# A nanobody against a DUF1330 domain-containing protein

The target, a DUF1330 domain-containing protein, had this sequence: MSAYWIAHVTIHDMEQYKQYMATAPQAFQKYGAKFLARGGASEVLEGQEFERHVVIEFPDMKTARECYFSPEYQLAKSKRQGCCDVMVSFVEGI

The starting binder was a nanobody (VHH): QVQLVESGGGLVQAGGSLRLSCAASGFTISTESLYWYRQAPGKEREWVAAIRKNKSRKRYADSVKGRFTISRDNAKNTVYLQMNSLKPEDTAVYYCNVGIKYSGDYYESYWGQGTQVTVSA

In silico complex, binder last:
Amino acid sequence: MSAYWIAHVTIHDMEQYKQYMATAPQAFQKYGAKFLARGGASEVLEGQEFERHVVIEFPDMKTARECYFSPEYQLAKSKRQGCCDVMVSFVEGI
Amino acid sequence: QVQLVESGGGLVQAGGSLRLSCAASGFTISTESLYWYRQAPGKEREWVAAIRKNKSRKRYADSVKGRFTISRDNAKNTVYLQMNSLKPEDTAVYYCNVGIKYSGDYYESYWGQGTQVTVSA
Repeated sequence: MSAYWIAHVTIHDMEQYKQYMATAPQAFQKYGAKFLARGGASEVLEGQEFERHVVIEFPDMKTARECYFSPEYQLAKSKRQGCCDVMVSFVEGI
Repeated sequence: QVQLVESGGGLVQAGGSLRLSCAASGFTISTESLYWYRQAPGKEREWVAAIRKNKSRKRYADSVKGRFTISRDNAKNTVYLQMNSLKPEDTAVYYCNVGIKYSGDYYESYWGQGTQVTVSA
């Protein structure tokens, strides 16, 4: 069953966040990620406000977890430390 | 053409206040998040504050939290940085910045030319 990486982001330090965006694709490509939504126009109808939303499809939950904990992604994650508010979750598909 | 013009810098004694302005043209500030950065002599440019496009949520670097306030006036297409309780370590050129998203997930950065703030002991 497919797995979905869902991220909600608000960027405070855009220049630093761009370093994350330049680094992260290496990990995503390695683990078969398919972007379904990537910072498109969005509207928050209720709950916590975020400005950027990302939905990534992976082959399964195991692969999504391997991507997140990989050295490649952890390097990218270190580049966004302190520059944004972020929530990342995994959701198993039907 | 996207342009940002900073003003309001100057010489001020420690403990004083200044208000910086960033006049924007070529885009509408209500549709973008805007940022203040600063660069002290011999140091790398560092982020200071951000104001977001929706609901004007604000964030600050720890070094200025409680002393600086970012704000904007959409009618004047202008962003402000109110700097209170200034310290000599706040001495820097202050830059206004916007990252505008174009095709894909690419952001083009636009910078003003900066305004000098000098805080004397």

The target's site ran from Thr10 and Ile11 on a strand, through loop residues His12 and Asp13, to a helix bearing Met14, Glu15, Lys18 and Met21. Nearby lay an acidic stretch with Glu49 and Glu51, and a basic patch formed by Arg38 and Arg52. Numbering is sequential along each chain, with no antibody scheme applied.

All structures and binding effects were computed rather than measured. Each round altered the parent, meaning the best design so far.

## The CDR2 edge near target His12

Round 1 introduced p.Arg59Ser, and the predicted call was enhanced binding. The binder's Arg59 had packed against and hydrogen-bonded to target His12, and formed a salt bridge with target Asp85. Serine gave up the bridge but kept both interactions with His12. Elsewhere, binder Arg52 gained a hydrogen bond to the target's Ile11 backbone, while binder Ser33 lost one to target Glu51. A short side chain may have served His12 without the cost of immobilizing a long, flexible one. This design became the parent.

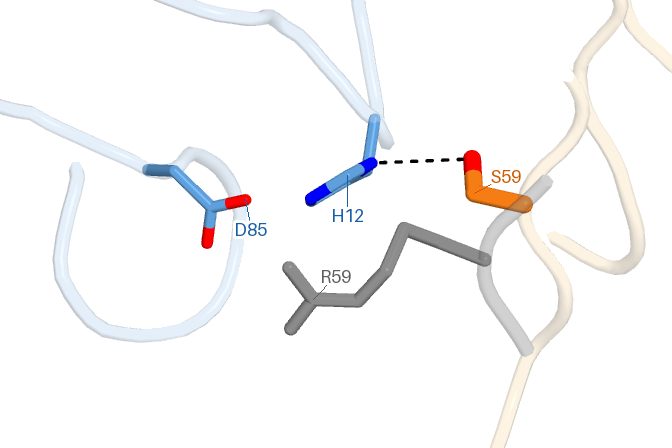
The p.Arg59Ser change near target His12 and Asp85, with the old side chain gray, the new one orange and target residues blue. In every panel, a dashed line is a polar contact in that particular model; the description keeps to bonds found in a majority of the models.

## CDR3, the helix and the basic patch

Round 2 combined p.Lys55Arg, p.Gly104Gln, p.Asp105Leu and p.Tyr107Asp, and the target was predicted to find this a far looser partner. No reliable pose emerged. In the parent, binder Asp105 had formed salt bridges with target Arg38 and Arg52, and binder Tyr107 had lain against target Met14, Lys18 and Met21. Leucine could not supply that charge, nor aspartate that aromatic surface. Either loss might have mattered, as might the changes to binder Lys55, which had paired with target Glu49, and Gly104.

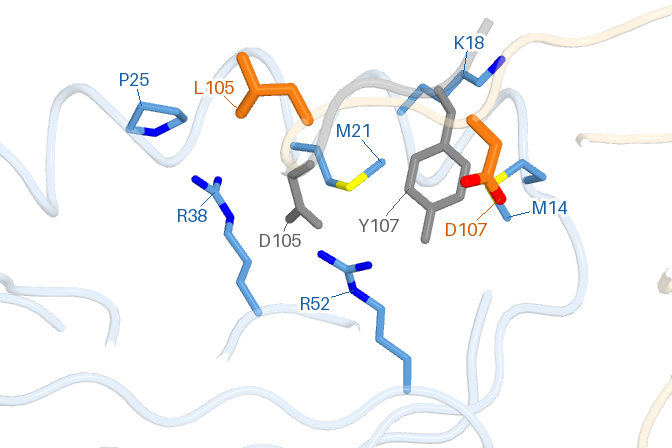
The p.Tyr107Asp and p.Asp105Leu changes, with target Met14, Lys18, Met21, Arg38 and Arg52.

In round 3, p.Ala50Met, p.Arg57Met, p.Tyr107Trp and p.Ser109Phe together sharply reduced predicted affinity. The complex could not be modelled with confidence. Binder Ser109 had hydrogen-bonded to target Glu15 and Lys18, which a phenylalanine side chain cannot do. Added bulk at binder positions 50 and 107 may also have crowded target His12 and the helix, though no single cause was isolated.

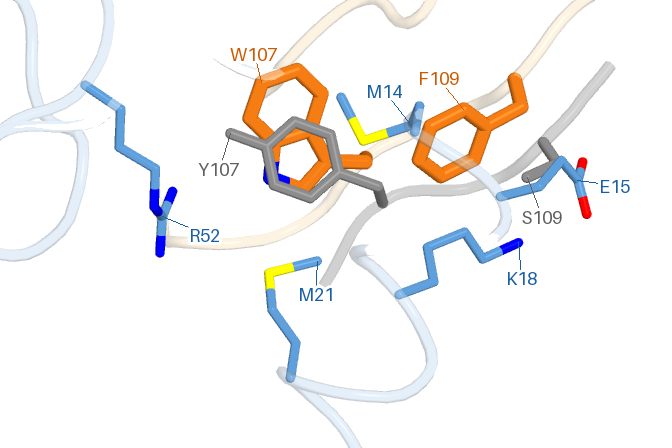
The p.Tyr107Trp and p.Ser109Phe changes, with target Met14, Glu15, Lys18, Met21 and Arg52.

Round 4 examined p.Tyr35Glu with p.Asp105Asn, and the prediction was much weaker binding. Again the binder found no dependable placement. Its Tyr35 had packed against target His12 and Met14, a surface probably ill suited to a carboxylate, while asparagine removed the charge facing the target's arginines. The two effects could not be separated.

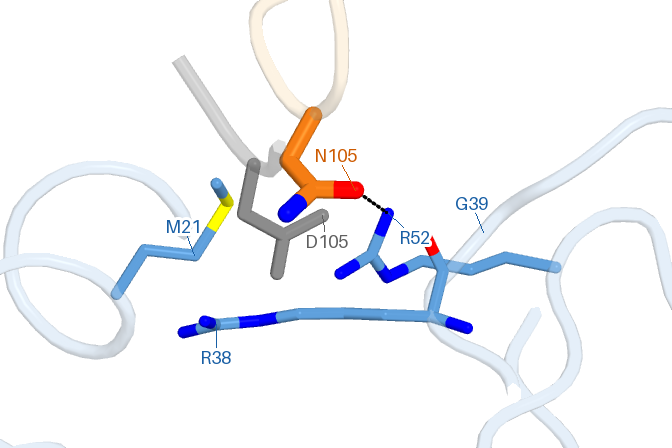
The p.Asp105Asn change, with target Met21, Arg38, Gly39 and Arg52.

## The strands and loops around target Gly39 and Glu51

With p.Asn54Val and p.Lys101Gln in round 5, the target was expected to find an essentially unchanged partner. Binder Val54 packed against target Glu51, as asparagine had, and also reached Glu49. Binder Gln101 kept lysine's hydrogen bond to the target's Gly39 backbone but lost the one to Arg38. Binder Gly104 and Tyr107 gained hydrogen bonds to target Arg52, while the binder's own Arg52 released the Ile11 backbone. Gains and losses apparently balanced, and the parent stayed.

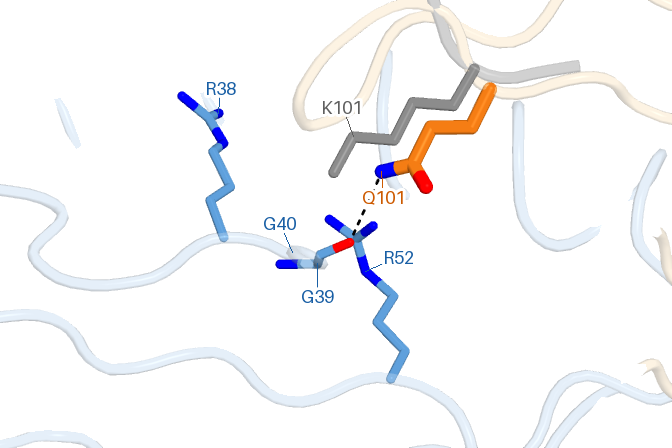
The p.Lys101Gln change, with target Arg38, Gly39, Gly40 and Arg52.

In round 6, p.Lys53Arg was neutral with respect to predicted affinity and was not kept. The binder's lysine had made no lasting contact, and arginine only grazed target Gly40.

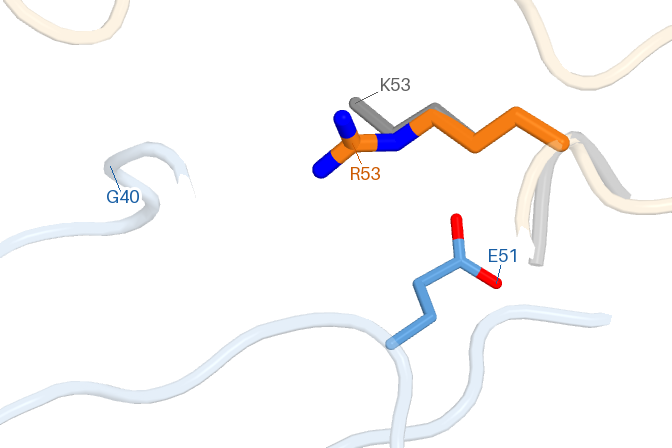
The p.Lys53Arg change, with target Gly40 and Glu51.

Round 7 tested p.Arg52Glu with p.Lys101Asn, and the predicted call was little change. Binder Arg52 had packed against target Thr10, His12 and Glu51, bonded to the Ile11 backbone and formed a salt bridge with Glu51. Glutamate lost these and placed a like charge near Glu51, while binder Asn101 only brushed target Gly39 and Arg52. Salt bridges from binder Lys55 to target Glu49 and binder Asp105 to target Arg52 also disappeared.

In possible compensation, binder Ser33 bonded to target Glu51, Ala50 packed against His12, and Arg57 bonded to the Glu49 backbone. The parent stayed, but the binder's Arg52 seemed less valuable than its contacts implied.

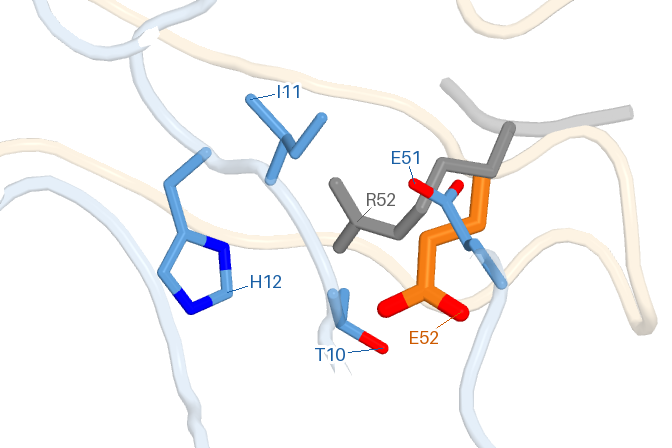
The p.Arg52Glu change, with target Thr10, Ile11, His12 and Glu51.

## CDR2 and CDR3 across the site

Given p.Arg57Val, p.Ser59Asp, p.Asp105Glu and p.Tyr107Asp in round 8, the target was predicted to find a much looser partner. No convincing complex formed. Glutamate preserved the charge at binder position 105, but the aromatic ring against the target's methionines was again removed. Binder Asp59 may also have brought negative charge too near target Asp85. Any of the changes could have contributed.

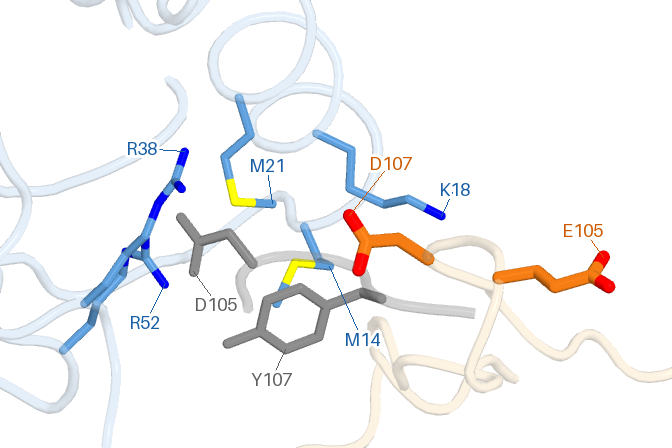
The p.Tyr107Asp and p.Asp105Glu changes laid onto the parent's pose, with target Met14, Lys18, Met21, Arg38 and Arg52.

In round 9, p.Arg52Ser with p.Arg57Pro enhanced predicted affinity. Binder Ser52 replaced arginine's network with a hydrogen bond to target Glu51, and Pro57 packed against target Glu49 as arginine had. Binder Ser33 regained its bond to Glu51, Ala50 packed against His12, and Asn54 reached Glu49, although Lys101 lost its bonds to the target backbone. Removing a bulky residue may have let its neighbors settle closer, but neither change was tested alone. Both were carried forward.

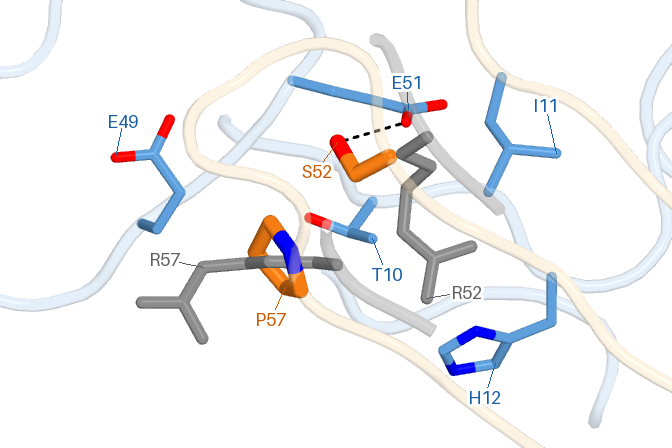
The p.Arg52Ser and p.Arg57Pro changes, with target Thr10, Ile11, His12, Glu49 and Glu51.

Round 10 revisited p.Lys53Arg, and the prediction was no appreciable effect on binding. Binder Lys53 now packed against target Glu51. Arginine instead bonded to that residue's backbone, while binder Asn54 lost its packing against Glu49. The exchange appeared even, and lysine stayed.

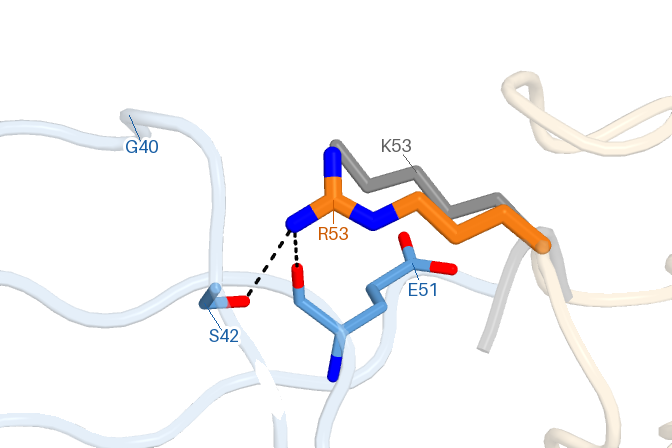
The p.Lys53Arg change, with target Gly40, Ser42 and Glu51.

Round 11 brought p.Pro57Arg, p.Gly99Ser, p.Lys101Gln and p.Tyr102Val, and the target was predicted to find this a tighter partner. The restored binder Arg57 packed against target Glu49 and bonded to its backbone. Binder Ser99 packed against target Met14 and hydrogen-bonded to Lys18, where glycine had made no stable contact. Binder Gln101 bonded to the target's Gly39 backbone, which lysine had only rested against, and position 102 remained out of steady contact.

Binder Asp105 also gained packing against target Met21, while binder Ser52 and Lys55 lost hydrogen bonds to target Glu51 and the Val44 backbone, respectively. The new contacts plausibly outweighed these losses, but credit belonged to the whole set, which defined the new parent.

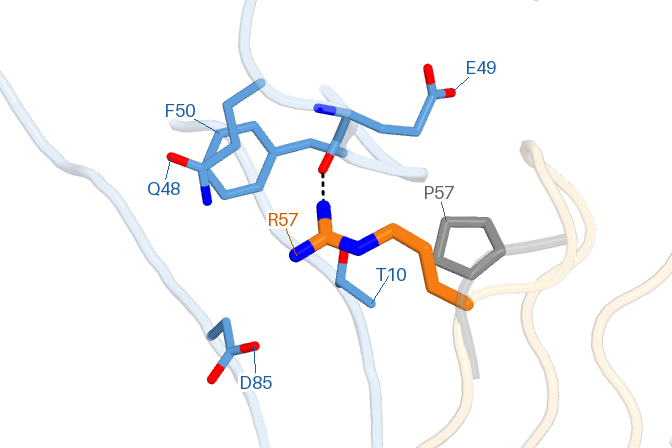
The p.Pro57Arg change, with target Thr10, Gln48, Glu49, Phe50 and Asp85.

In round 12, p.Ser33Thr, p.Asn54Asp, p.Ser59Thr and p.Tyr107Asp greatly reduced predicted affinity. The models yielded no trustworthy pose. Binder Tyr107 had packed against both helix methionines and bonded to target Arg52. Binder Asn54 had bonded to the target's Phe50 backbone beside Glu51, where aspartate risked repulsion. Every design carrying Asp107 had now fared very poorly, which implicated that change without isolating it.

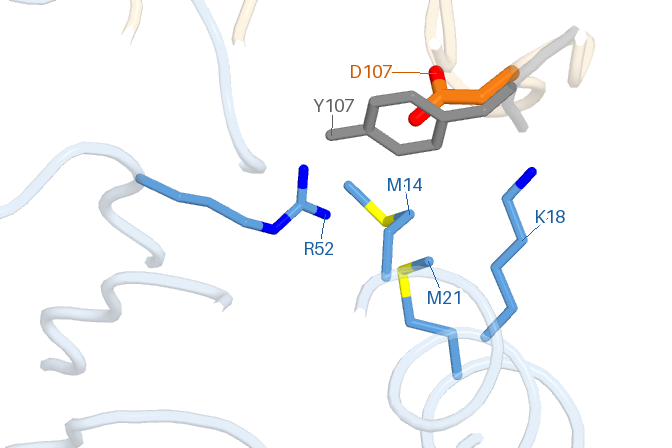
The p.Tyr107Asp change, with target Met14, Lys18, Met21 and Arg52.

## The rim and the His12 contact

Round 13 tried p.Thr28Asn, and the predicted call was unchanged binding. Neither side chain held a contact with the target. Binder Ser52 regained its bond to target Glu51 without evident benefit, and the parent stayed.

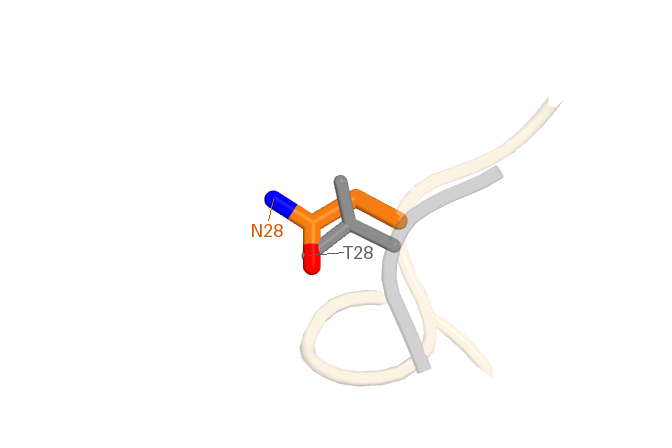
The p.Thr28Asn change, with no target residue near enough to be drawn.

With p.Ala50Glu and p.Asp105Asn in round 14, the target was expected to find a looser partner. Binder Glu50 kept alanine's packing against target His12 and added a hydrogen bond, but sat near the like-charged Glu51. Binder Asn105 still packed against target Met21 and Arg38, and hydrogen-bonded to the Met21 backbone and Arg52, but the salt bridges were gone. Binder Ser52 also engaged target Glu51. The added hydrogen bonds apparently could not offset poorer charge matching at one or both positions.

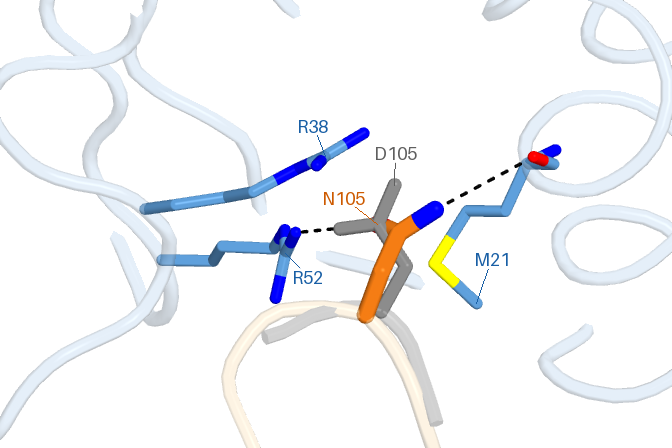
The p.Asp105Asn change, with target Met21, Arg38 and Arg52.

In round 15, p.Ser56Asp with p.Asn97Ser left predicted affinity about level and was not adopted. Binder position 56 had no steady partner before or after, and Ser97 lost only asparagine's faint touch on target Glu15. Binder Ser52 gained a bond to target Glu51, while Ser99 lost its bond to Lys18.

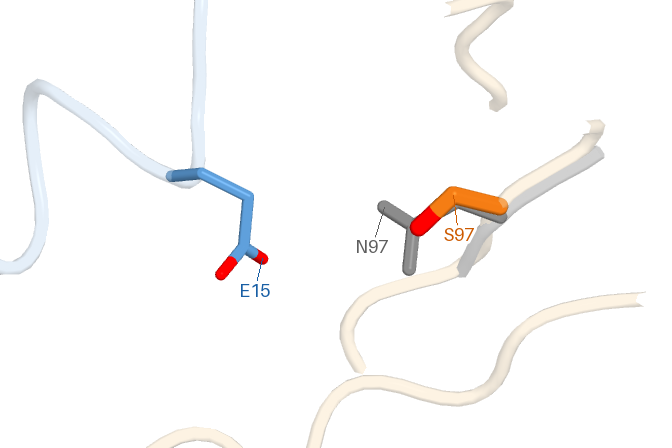
The p.Asn97Ser change, with target Glu15.

Round 16 paired p.Thr28Asn with p.Lys53Arg, and the prediction was similar binding. Binder Asn28 stayed clear of the target. Binder Arg53 again traded packing on target Glu51 for a bond to its backbone, while Arg57 lost its bond to the Glu49 backbone. Neither change was kept.

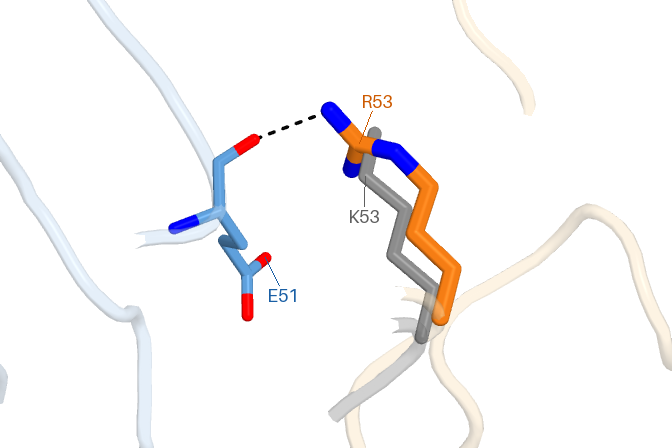
The p.Lys53Arg change, with target Glu51.

Given p.Ser59Ala in round 17, the target was predicted to find a practically unchanged partner. Alanine kept the packing against target His12 but lost the hydrogen bond, and binder Ser52 bonded to target Glu51. Serine stayed, though small size seemed to matter more here than its hydroxyl.

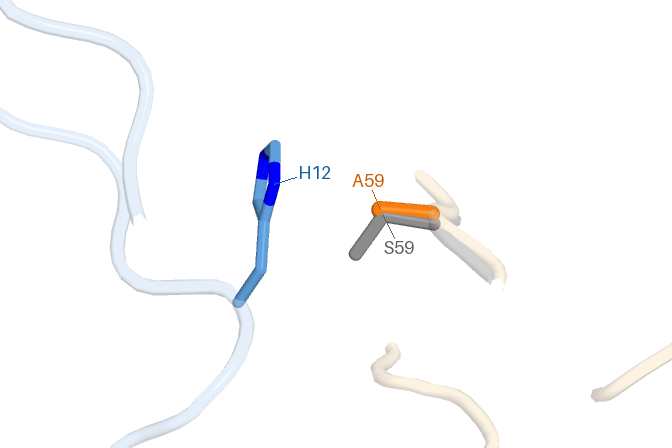
The p.Ser59Ala change, with target His12.

In round 18, p.Tyr35Lys with p.Gly104Asp reduced predicted affinity. Binder Lys35 merely skimmed target Ile11, His12 and Met14, whereas tyrosine had packed against the latter two. Binder Asp104 kept glycine's backbone bond to target Arg52 and added packing against Arg38. Binder Lys53 gained a backbone bond to target Glu51, but Ser33 and Asn54 lost hold of that residue, and Asn54 also released the Phe50 backbone. Loss of the aromatic ring was a plausible, unisolated cause.

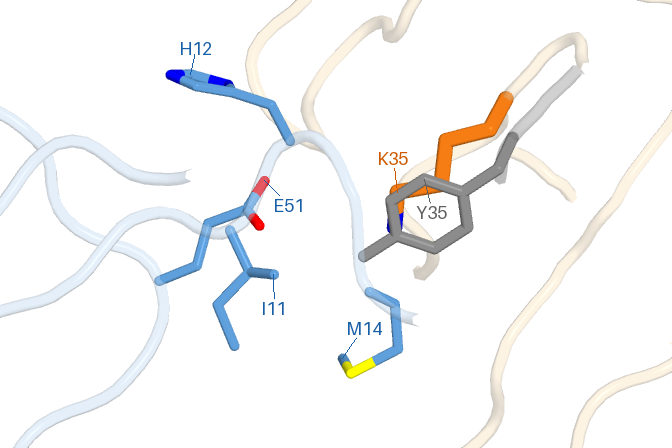
The p.Tyr35Lys change, with target Ile11, His12, Met14 and Glu51.

## The interface as a whole

The best design came from round 11 and carried p.Arg52Ser, p.Arg59Ser, p.Gly99Ser, p.Lys101Gln and p.Tyr102Val. It had a confidently modelled interface and was predicted to bind far better than the start.

Its sequence was: QVQLVESGGGLVQAGGSLRLSCAASGFTISTESLYWYRQAPGKEREWVAAISKNKSRKSYADSVKGRFTISRDNAKNTVYLQMNSLKPEDTAVYYCNVSIQVSGDYYESYWGQGTQVTVSA

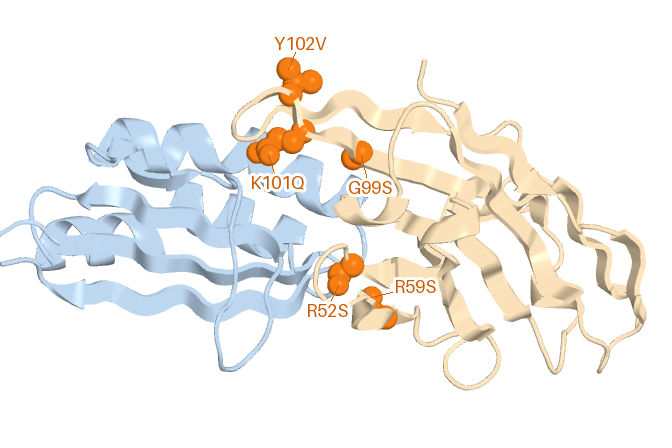
The final complex, with the target pale blue, the binder pale orange and side chains differing from the start shown as orange spheres.

The predictions favored binder tyrosines at 35 and 107, covering target His12, Met14 and Met21, and an aspartate at 105 facing target Arg38 and Arg52, although these positions were only varied alongside others. Binder framework residues Tyr37, Trp47 and Trp111, never varied, contacted the target from His12 to Glu15.

Near target His12 and Glu51, the predictions favored small residues at binder positions 50, 52 and 59. Binder Ser33, Asn54, Lys55 and Arg57 met the target's acidic stretch, Ser99 and Ser109 met its helix, and Gln101 reached its Gly39 backbone. Changes tried at binder positions 28, 53, 56 and 97 made little difference.

The combinations to avoid were those that replaced either tyrosine with a charged residue, neutralized Asp105, or added bulk against the helix. Extra hydrogen bonds or salt bridges did not by themselves ensure better predicted binding.